The target is Glutaredoxin-C2 from Arabidopsis thaliana.

Target sequence: MAMQKAKEIVNSESVVVFSKTYCPYCVRVKELLQQLGAKFKAVELDTESDGSQIQSGLAEWTGQRTVPNVFIGGNHIGGCDATSNLHKDGKLVPLLTEAGAIAGKTATTSA

Starting minibinder sequence: SIVVKFKTLRDSYRIVMYRREGRRLVFIRPVLVPKNSEDAEEAREIRERLKNGGDEGFEFIEEN

The two are predicted to dock like this:
């Protein structure tokens, strides 16, 4: 069942981005997370054999059909605008840190 | 910023993305979106949104 698969993916990673390879807004979200040093999983729905079913399951579960579709710590964040607004408000880094996606003091932990 | 080059071909849309680093463009990826696919409508919507210039952090180049 596609909705259950989406939930399993979301719960298996600290940060999940449901994405499409051609979407520049998805690229922007992924680059923001990379710049912040967050580990994340991107699921490219346009390359998944069941990508459209997963996307419909996300819409049924969260009310959001659009990509990017971002989850942090298993919680639905929203799309590119929602994620960007959290960052502008100084709230994104704390959420990523609480989810275990970022080390608490630096974007990189190499010593 | 992300530079998006969008070209309408006979049977597809070609979307090429780069990261701008000063004077240089660092290639990210090309993607072809067939016009007979479910993704074709989304590709057209992306084109129109970028053309309207409302989103900071993007540069848009429509080829042809």
């Amino acid at each position: 069942m596609a909705m259950q698969k989406a939930k399993e993916i979301v719960n298996s990673e600290s940060v999940v981005v449901f994405s499409k390879t051609y979407c520049p807004y998805c690229v922007r979200v992924k680059e923001l997370l990379q710049q912040l040093g967050a580990k994340f999983k991107a699921v490219e729905l346009d390359t998944e054999s069941d990508g459209s079913q997963i996307q419909s399951g996300l819409a049924e579960w969260t009310g959001q059909r659009t990509v990017p579709n971002v989850f942090i710590g298993g919680n639905h964040i929203g799309g590119c605008d929602a994620t960007s607004n959290l960052h502008k408000d100084g709230k994104l880094v704390p959420l990523l840190t609480e989810a275990g996606a970022i080390a608490g003091k630096t974007a990189t932990t190499s010593a | 910023s992300i530079v998006v080059k969008f070209k309408t071909l006979r049977d597809s849309y070609r979307i090429v993305m780069y990261r701008r680093e000063g004077r240089r463009l660092v290639f990210i990826r090309p993607v072809l979106v067939p016009k007979n696919s479910e993704d074709a409508e989304e590709a057209r919507e992306i084109r129109e949104r970028l053309k309207n210039g409302g989103d900071e952090g993007f540069e848009f180049i429509e080829e042809n």

Every structure, and the effect of every sequence change, is predicted by computation rather than measured.

Would a binder with tryptophan in place of Arg49 and isoleucine in place of Leu50 be predicted to bind better or worse than the starting design?

Result: Worse, so the starting design remains the incumbent, the best so far. In the binder's helix, Arg49 forms a hydrogen bond with target Tyr25 and a salt bridge with target Asp81. Tryptophan still lies against Tyr25 but makes neither bond. Isoleucine gives up leucine's contact with that tyrosine and only grazes target Pro24. This trial alone cannot divide the blame.

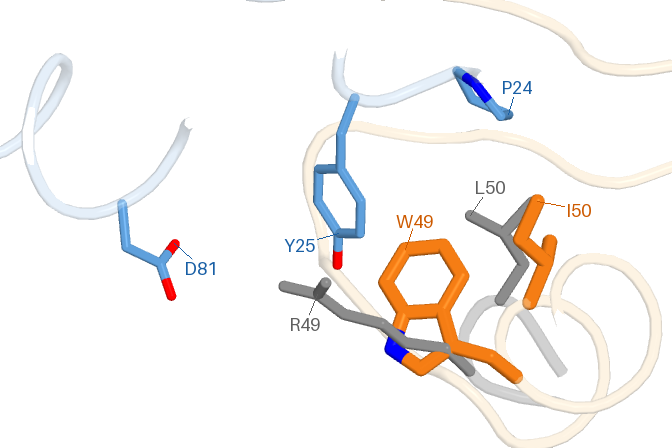
Tryptophan in place of Arg49 and isoleucine in place of Leu50, with old side chains gray, new ones orange, and target Pro24, Tyr25 and Asp81 blue. The close-ups each come from a single predicted structure, whose polar contacts are dashed; the text follows the consensus of the predictions, so the two can differ.

Does tryptophan in place of Arg49, on its own, improve predicted recognition of the target?

Result: No, predicted recognition worsens, and the incumbent stays. Even with binder Leu50 intact, position 49 loses its polar bonds to target Tyr25 and Asp81, keeping only surface contact with the tyrosine. A flexible, positive side chain seems to suit this spot better than a bulky ring.

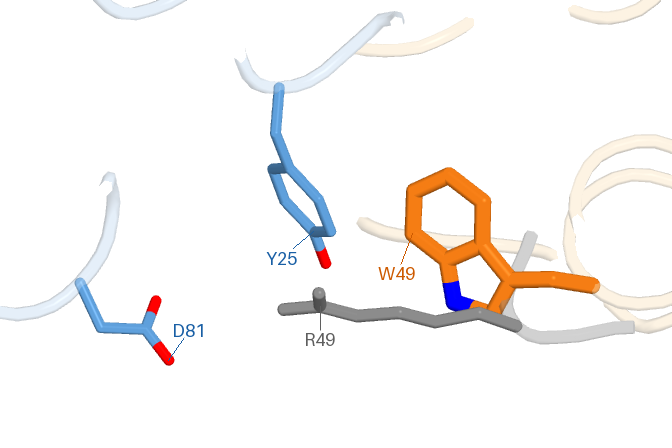
Tryptophan in place of Arg49, with target Tyr25 and Asp81.

Is tyrosine in place of Arg49 a help, a hindrance, or neither for modelled binding?

Result: A hindrance, so Arg49 is kept. Tyrosine touches target Tyr25, but its hydroxyl does not restore the hydrogen bond, and it has no charge to offer target Asp81. Elsewhere, binder Arg19 loses its salt bridge to target Glu31. Aromatic contact apparently cannot replace what arginine supplies.

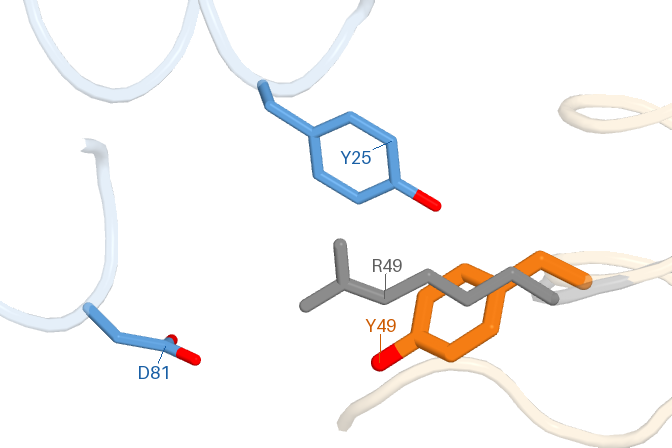
Tyrosine in place of Arg49, with target Tyr25 and Asp81.

Is phenylalanine in place of Leu50 expected to leave the target more firmly bound?

Result: No, less firmly in the prediction, and leucine stays. From the helix, the ring reaches target Pro24 as well as Tyr25, but binder Ile46 loses target Cys23 and binder Arg49 loses its salt bridge to target Asp81. The extra bulk may disturb its neighbours.

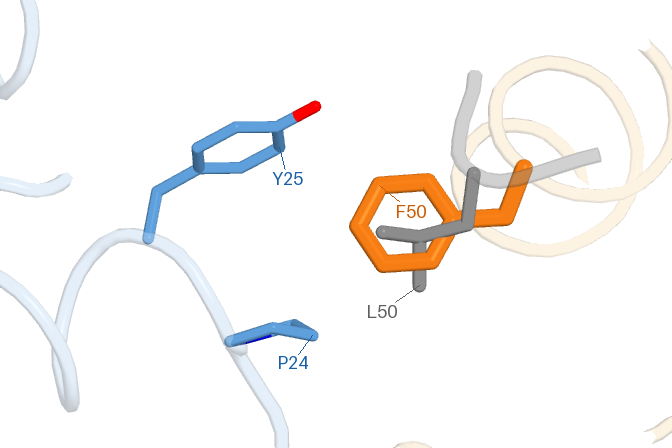
Phenylalanine in place of Leu50, with target Pro24 and Tyr25.

If tyrosine in place of Ile46 were the only difference from the incumbent, would predicted binding remain the same?

Result: Yes, about the same, so Ile46 is retained. This helix residue already rests against target Tyr22, Cys23 and Pro24, and tyrosine extends the contact to Tyr25. Losses elsewhere, including the salt bridge from binder Asp39 to target Lys20, may offset the added surface.

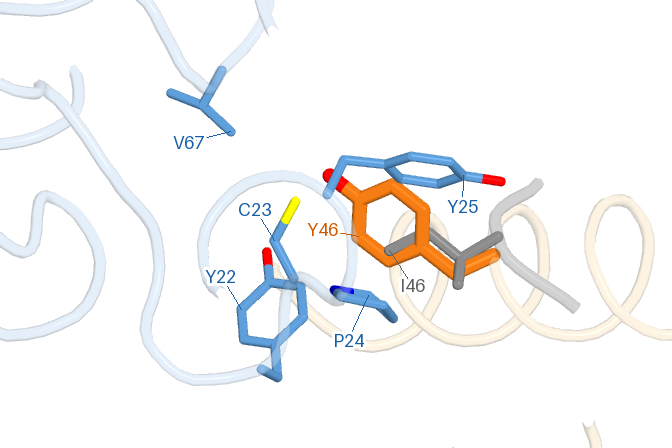
Tyrosine in place of Ile46, with target Tyr22, Cys23, Pro24, Tyr25 and Val67.

How does tyrosine in place of Asp39 alter the computed interaction with the target?

Result: The computed interaction is slightly enhanced, and this variant becomes the incumbent. Asp39, in the binder's helix, makes a salt bridge with target Lys20 and a hydrogen bond with target Tyr22. Tyrosine surrenders those bonds but lies against both residues and reaches target Asp46. Broader coverage plausibly repays the lost polar bonds.

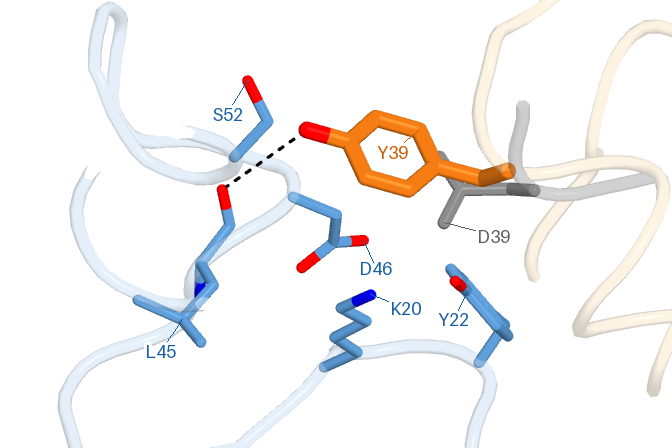
Tyrosine in place of Asp39, with target Lys20, Tyr22, Leu45, Asp46 and Ser52.

Would a variant with lysine in place of Glu38 be expected to bind better or worse than the incumbent?

Result: Neither; it is about the same and is not adopted. Either side chain in this binder loop forms a hydrogen bond with target Ser52, suggesting that the sign of the charge matters little. Binder Arg49 also loses its polar bonds to target Tyr25 and Asp81 at no evident cost, so those bonds may not fully explain the earlier preference for arginine.

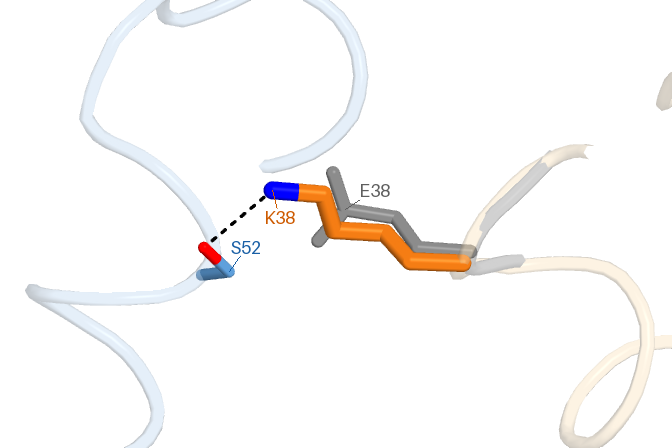
Lysine in place of Glu38, with target Ser52.

Does valine in place of Ala43 confer better modelled recognition of the target?

Result: Yes, modelled recognition improves slightly, and Val43 joins Tyr39 in the incumbent. Alanine at this helix position scarcely reaches target Tyr22, whereas valine sits against it. The two added methyl groups probably fill a small gap beside the ring.

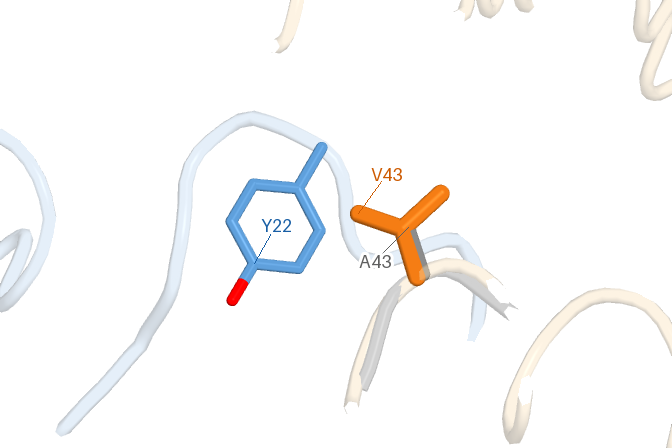
Valine in place of Ala43, with target Tyr22.

What is the verdict on tryptophan in place of Ile2: a help, a hindrance, or neither for predicted binding?

Result: A large hindrance, and the incumbent stands. Ile2, on the binder's first strand, leans against target Arg28. With tryptophan, the binder cannot be placed reliably on the target, so there are no trustworthy new contacts to interpret. The large ring may fit poorly where a compact branched side chain is comfortable.

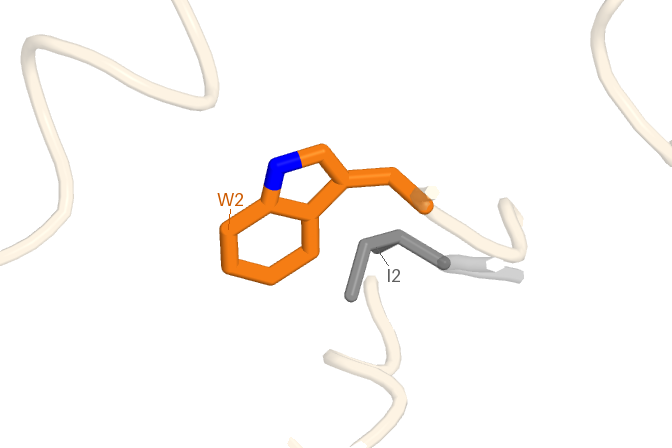
Tryptophan in place of Ile2, with the old binder laid onto the new pose and no target residue near enough to draw.

Do arginine in place of Lys5 and phenylalanine in place of Met17 leave the target more firmly bound in the prediction?

Result: Yes, predicted binding is firmer, and both are carried forward. Position 5, on the first strand, has no consistent target contact with either side chain. On the second strand, phenylalanine meets target Tyr22, Pro24 and Val27 just as methionine does, while binder Ile2 gains target Val27 and Glu31, and binder Ile15 gains target Tyr22. A rigid ring may fit this hydrophobic patch better, but neither substitution is tested alone, so the credit belongs to the pair.

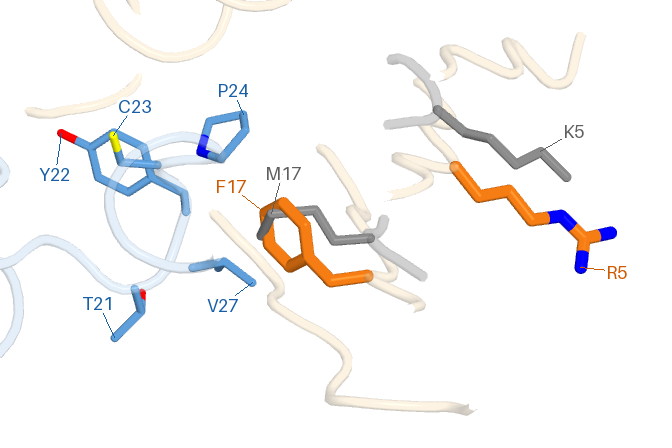
Phenylalanine in place of Met17 and arginine in place of Lys5, with target Thr21, Tyr22, Cys23, Pro24 and Val27.

With tryptophan in place of Phe58 as the only change, would computed binding remain the same?

Result: Yes, roughly, and Phe58 stays. Both rings reach from the binder's fourth strand to target Pro24, Tyr25 and Arg28, so the larger one finds no new partner. Nearby, binder Glu56 trades a backbone hydrogen bond with that arginine for a salt bridge, amid other shifts that bring no clear net gain.

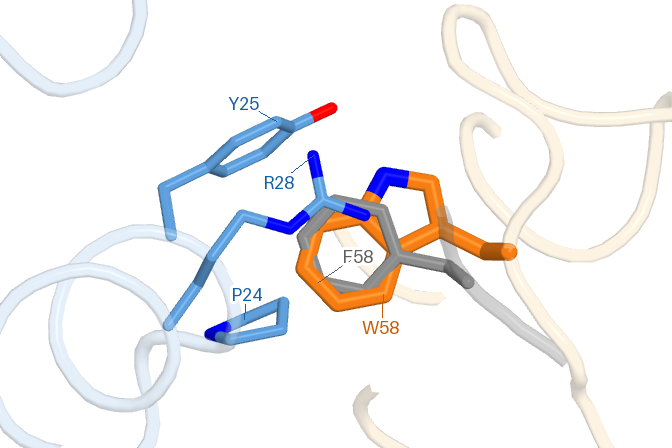
Tryptophan in place of Phe58, with target Pro24, Tyr25 and Arg28.

What does aspartate in place of Ile2 do to the predicted interaction?

Result: The predicted interaction is greatly diminished, and Ile2 is kept. In the incumbent, isoleucine nestles against target Val27, Arg28 and Glu31; with aspartate, no dependable arrangement of the complex emerges. Although an acid might pair with the arginine, it removes hydrophobic surface and could repel the glutamate. Taken with the tryptophan trial, this suggests that both shape and nonpolar character matter here.

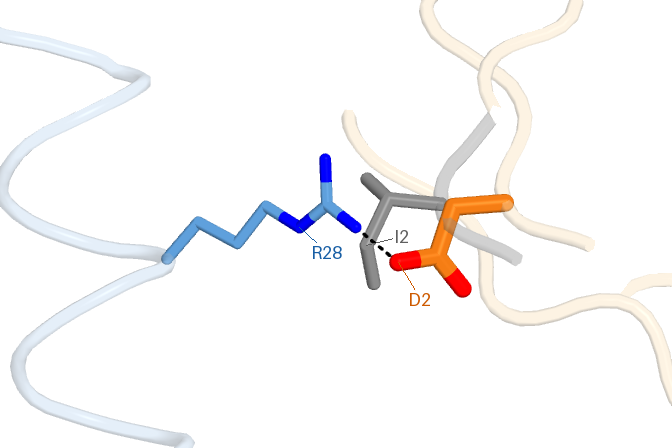
Aspartate in place of Ile2, with the old binder laid onto the new pose and target Arg28 drawn.

Would glutamate in place of Gly57 and methionine in place of Phe58 make modelled binding better or worse?

Result: Neither; it is about the same, and the incumbent is unchanged. The binder's loop glycine only brushes target Arg28, while glutamate makes fuller contact. Methionine preserves phenylalanine's contacts with target Pro24, Tyr25 and Arg28. Position 58 may therefore not need a ring, although one substitution could be masking the other.

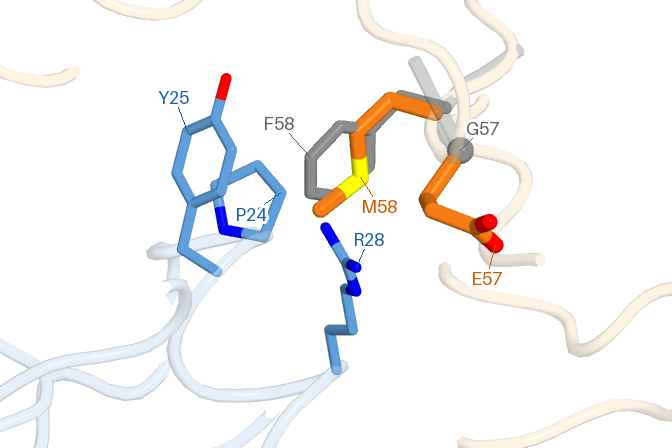
Methionine in place of Phe58 and glutamate in place of Gly57, with target Pro24, Tyr25 and Arg28.

Is methionine in place of Arg19 predicted to improve recognition of the target?

Result: No, predicted recognition worsens, so Arg19 remains. From the binder's second strand, arginine forms a salt bridge with target Glu31. Methionine is long enough to touch that glutamate but cannot complement its charge, and binder Ile2 loses contact with it too. The missing charge pair is a likely cause.

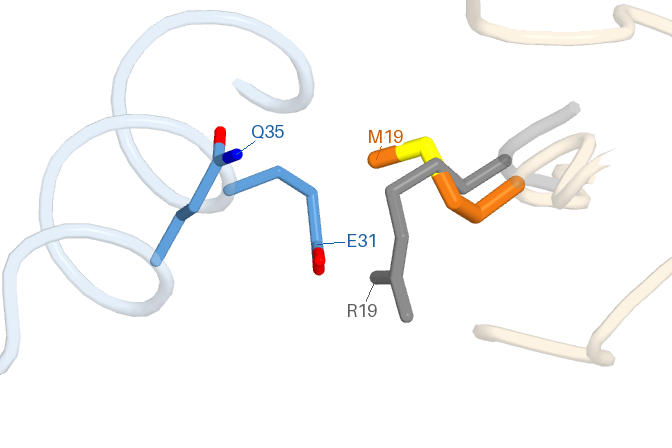
Methionine in place of Arg19, with target Glu31 and Gln35.

Is tryptophan in place of Phe17 a help, a hindrance, or neither for computed binding?

Result: Neither, really, and Phe17 is retained. Tryptophan keeps the contacts with target Tyr22, Pro24 and Val27, adds Cys23, and forms a hydrogen bond to the backbone of target Thr21. Meanwhile, binder Val31 loses target Tyr22 and binder Ile2 loses target Arg28, so making room for the ring may cost what it gains.

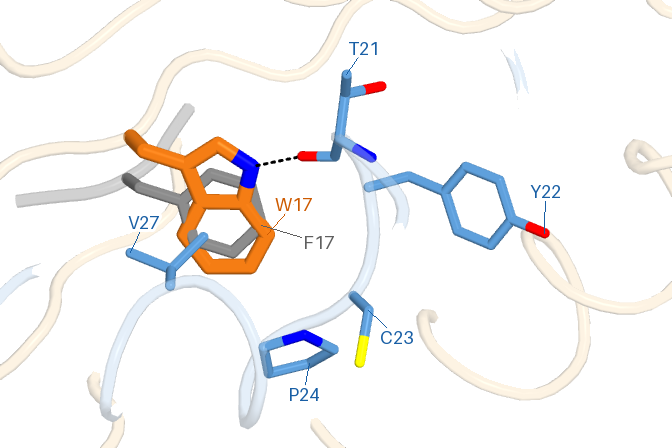
Tryptophan in place of Phe17, with target Thr21, Tyr22, Cys23, Pro24 and Val27.

The best design overall has arginine in place of Lys5, phenylalanine in place of Met17, tyrosine in place of Asp39 and valine in place of Ala43. It is predicted to bind far better than the starting design, and its interface is modelled with confidence.

Final sequence: SIVVRFKTLRDSYRIVFYRREGRRLVFIRPVLVPKNSEYAEEVREIRERLKNGGDEGFEFIEEN

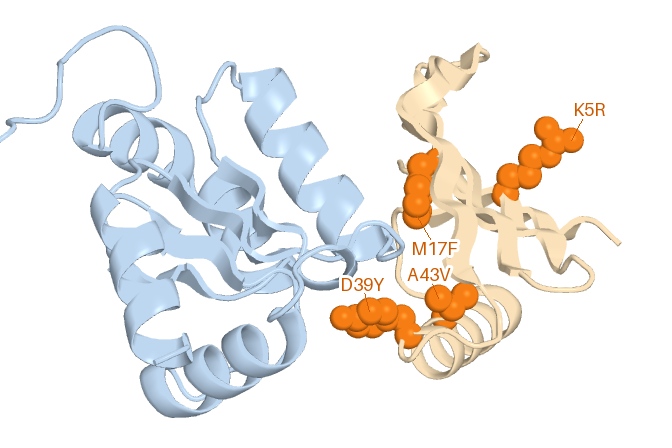
The whole final complex, with the target pale blue, the binder pale orange, and side chains that differ from the start as orange spheres.

The predictions favor a binder that covers target Tyr22, Pro24, Tyr25 and Val27 with well-fitted, largely hydrophobic side chains. Around target Tyr22, binder Tyr39 and Val43 each bring a slight gain. Binder Phe17 spans much of the patch, though its benefit is seen only together with Arg5. Binder Ile46, Leu50 and Phe58 surround target Pro24, with position 58 tolerating tryptophan or, alongside Glu57, methionine.

Along the target's helix, the predictions favor a compact hydrophobic isoleucine at binder position 2, an arginine at 19 to pair with target Glu31, and an arginine at 49 beside target Tyr25. Above all, they disfavor tryptophan or aspartate at binder position 2, followed by methionine at 19, tryptophan or tyrosine at 49, and phenylalanine at 50. Further bulk at 17, 46 or 58 brings no predicted advantage, even where it touches more of the target.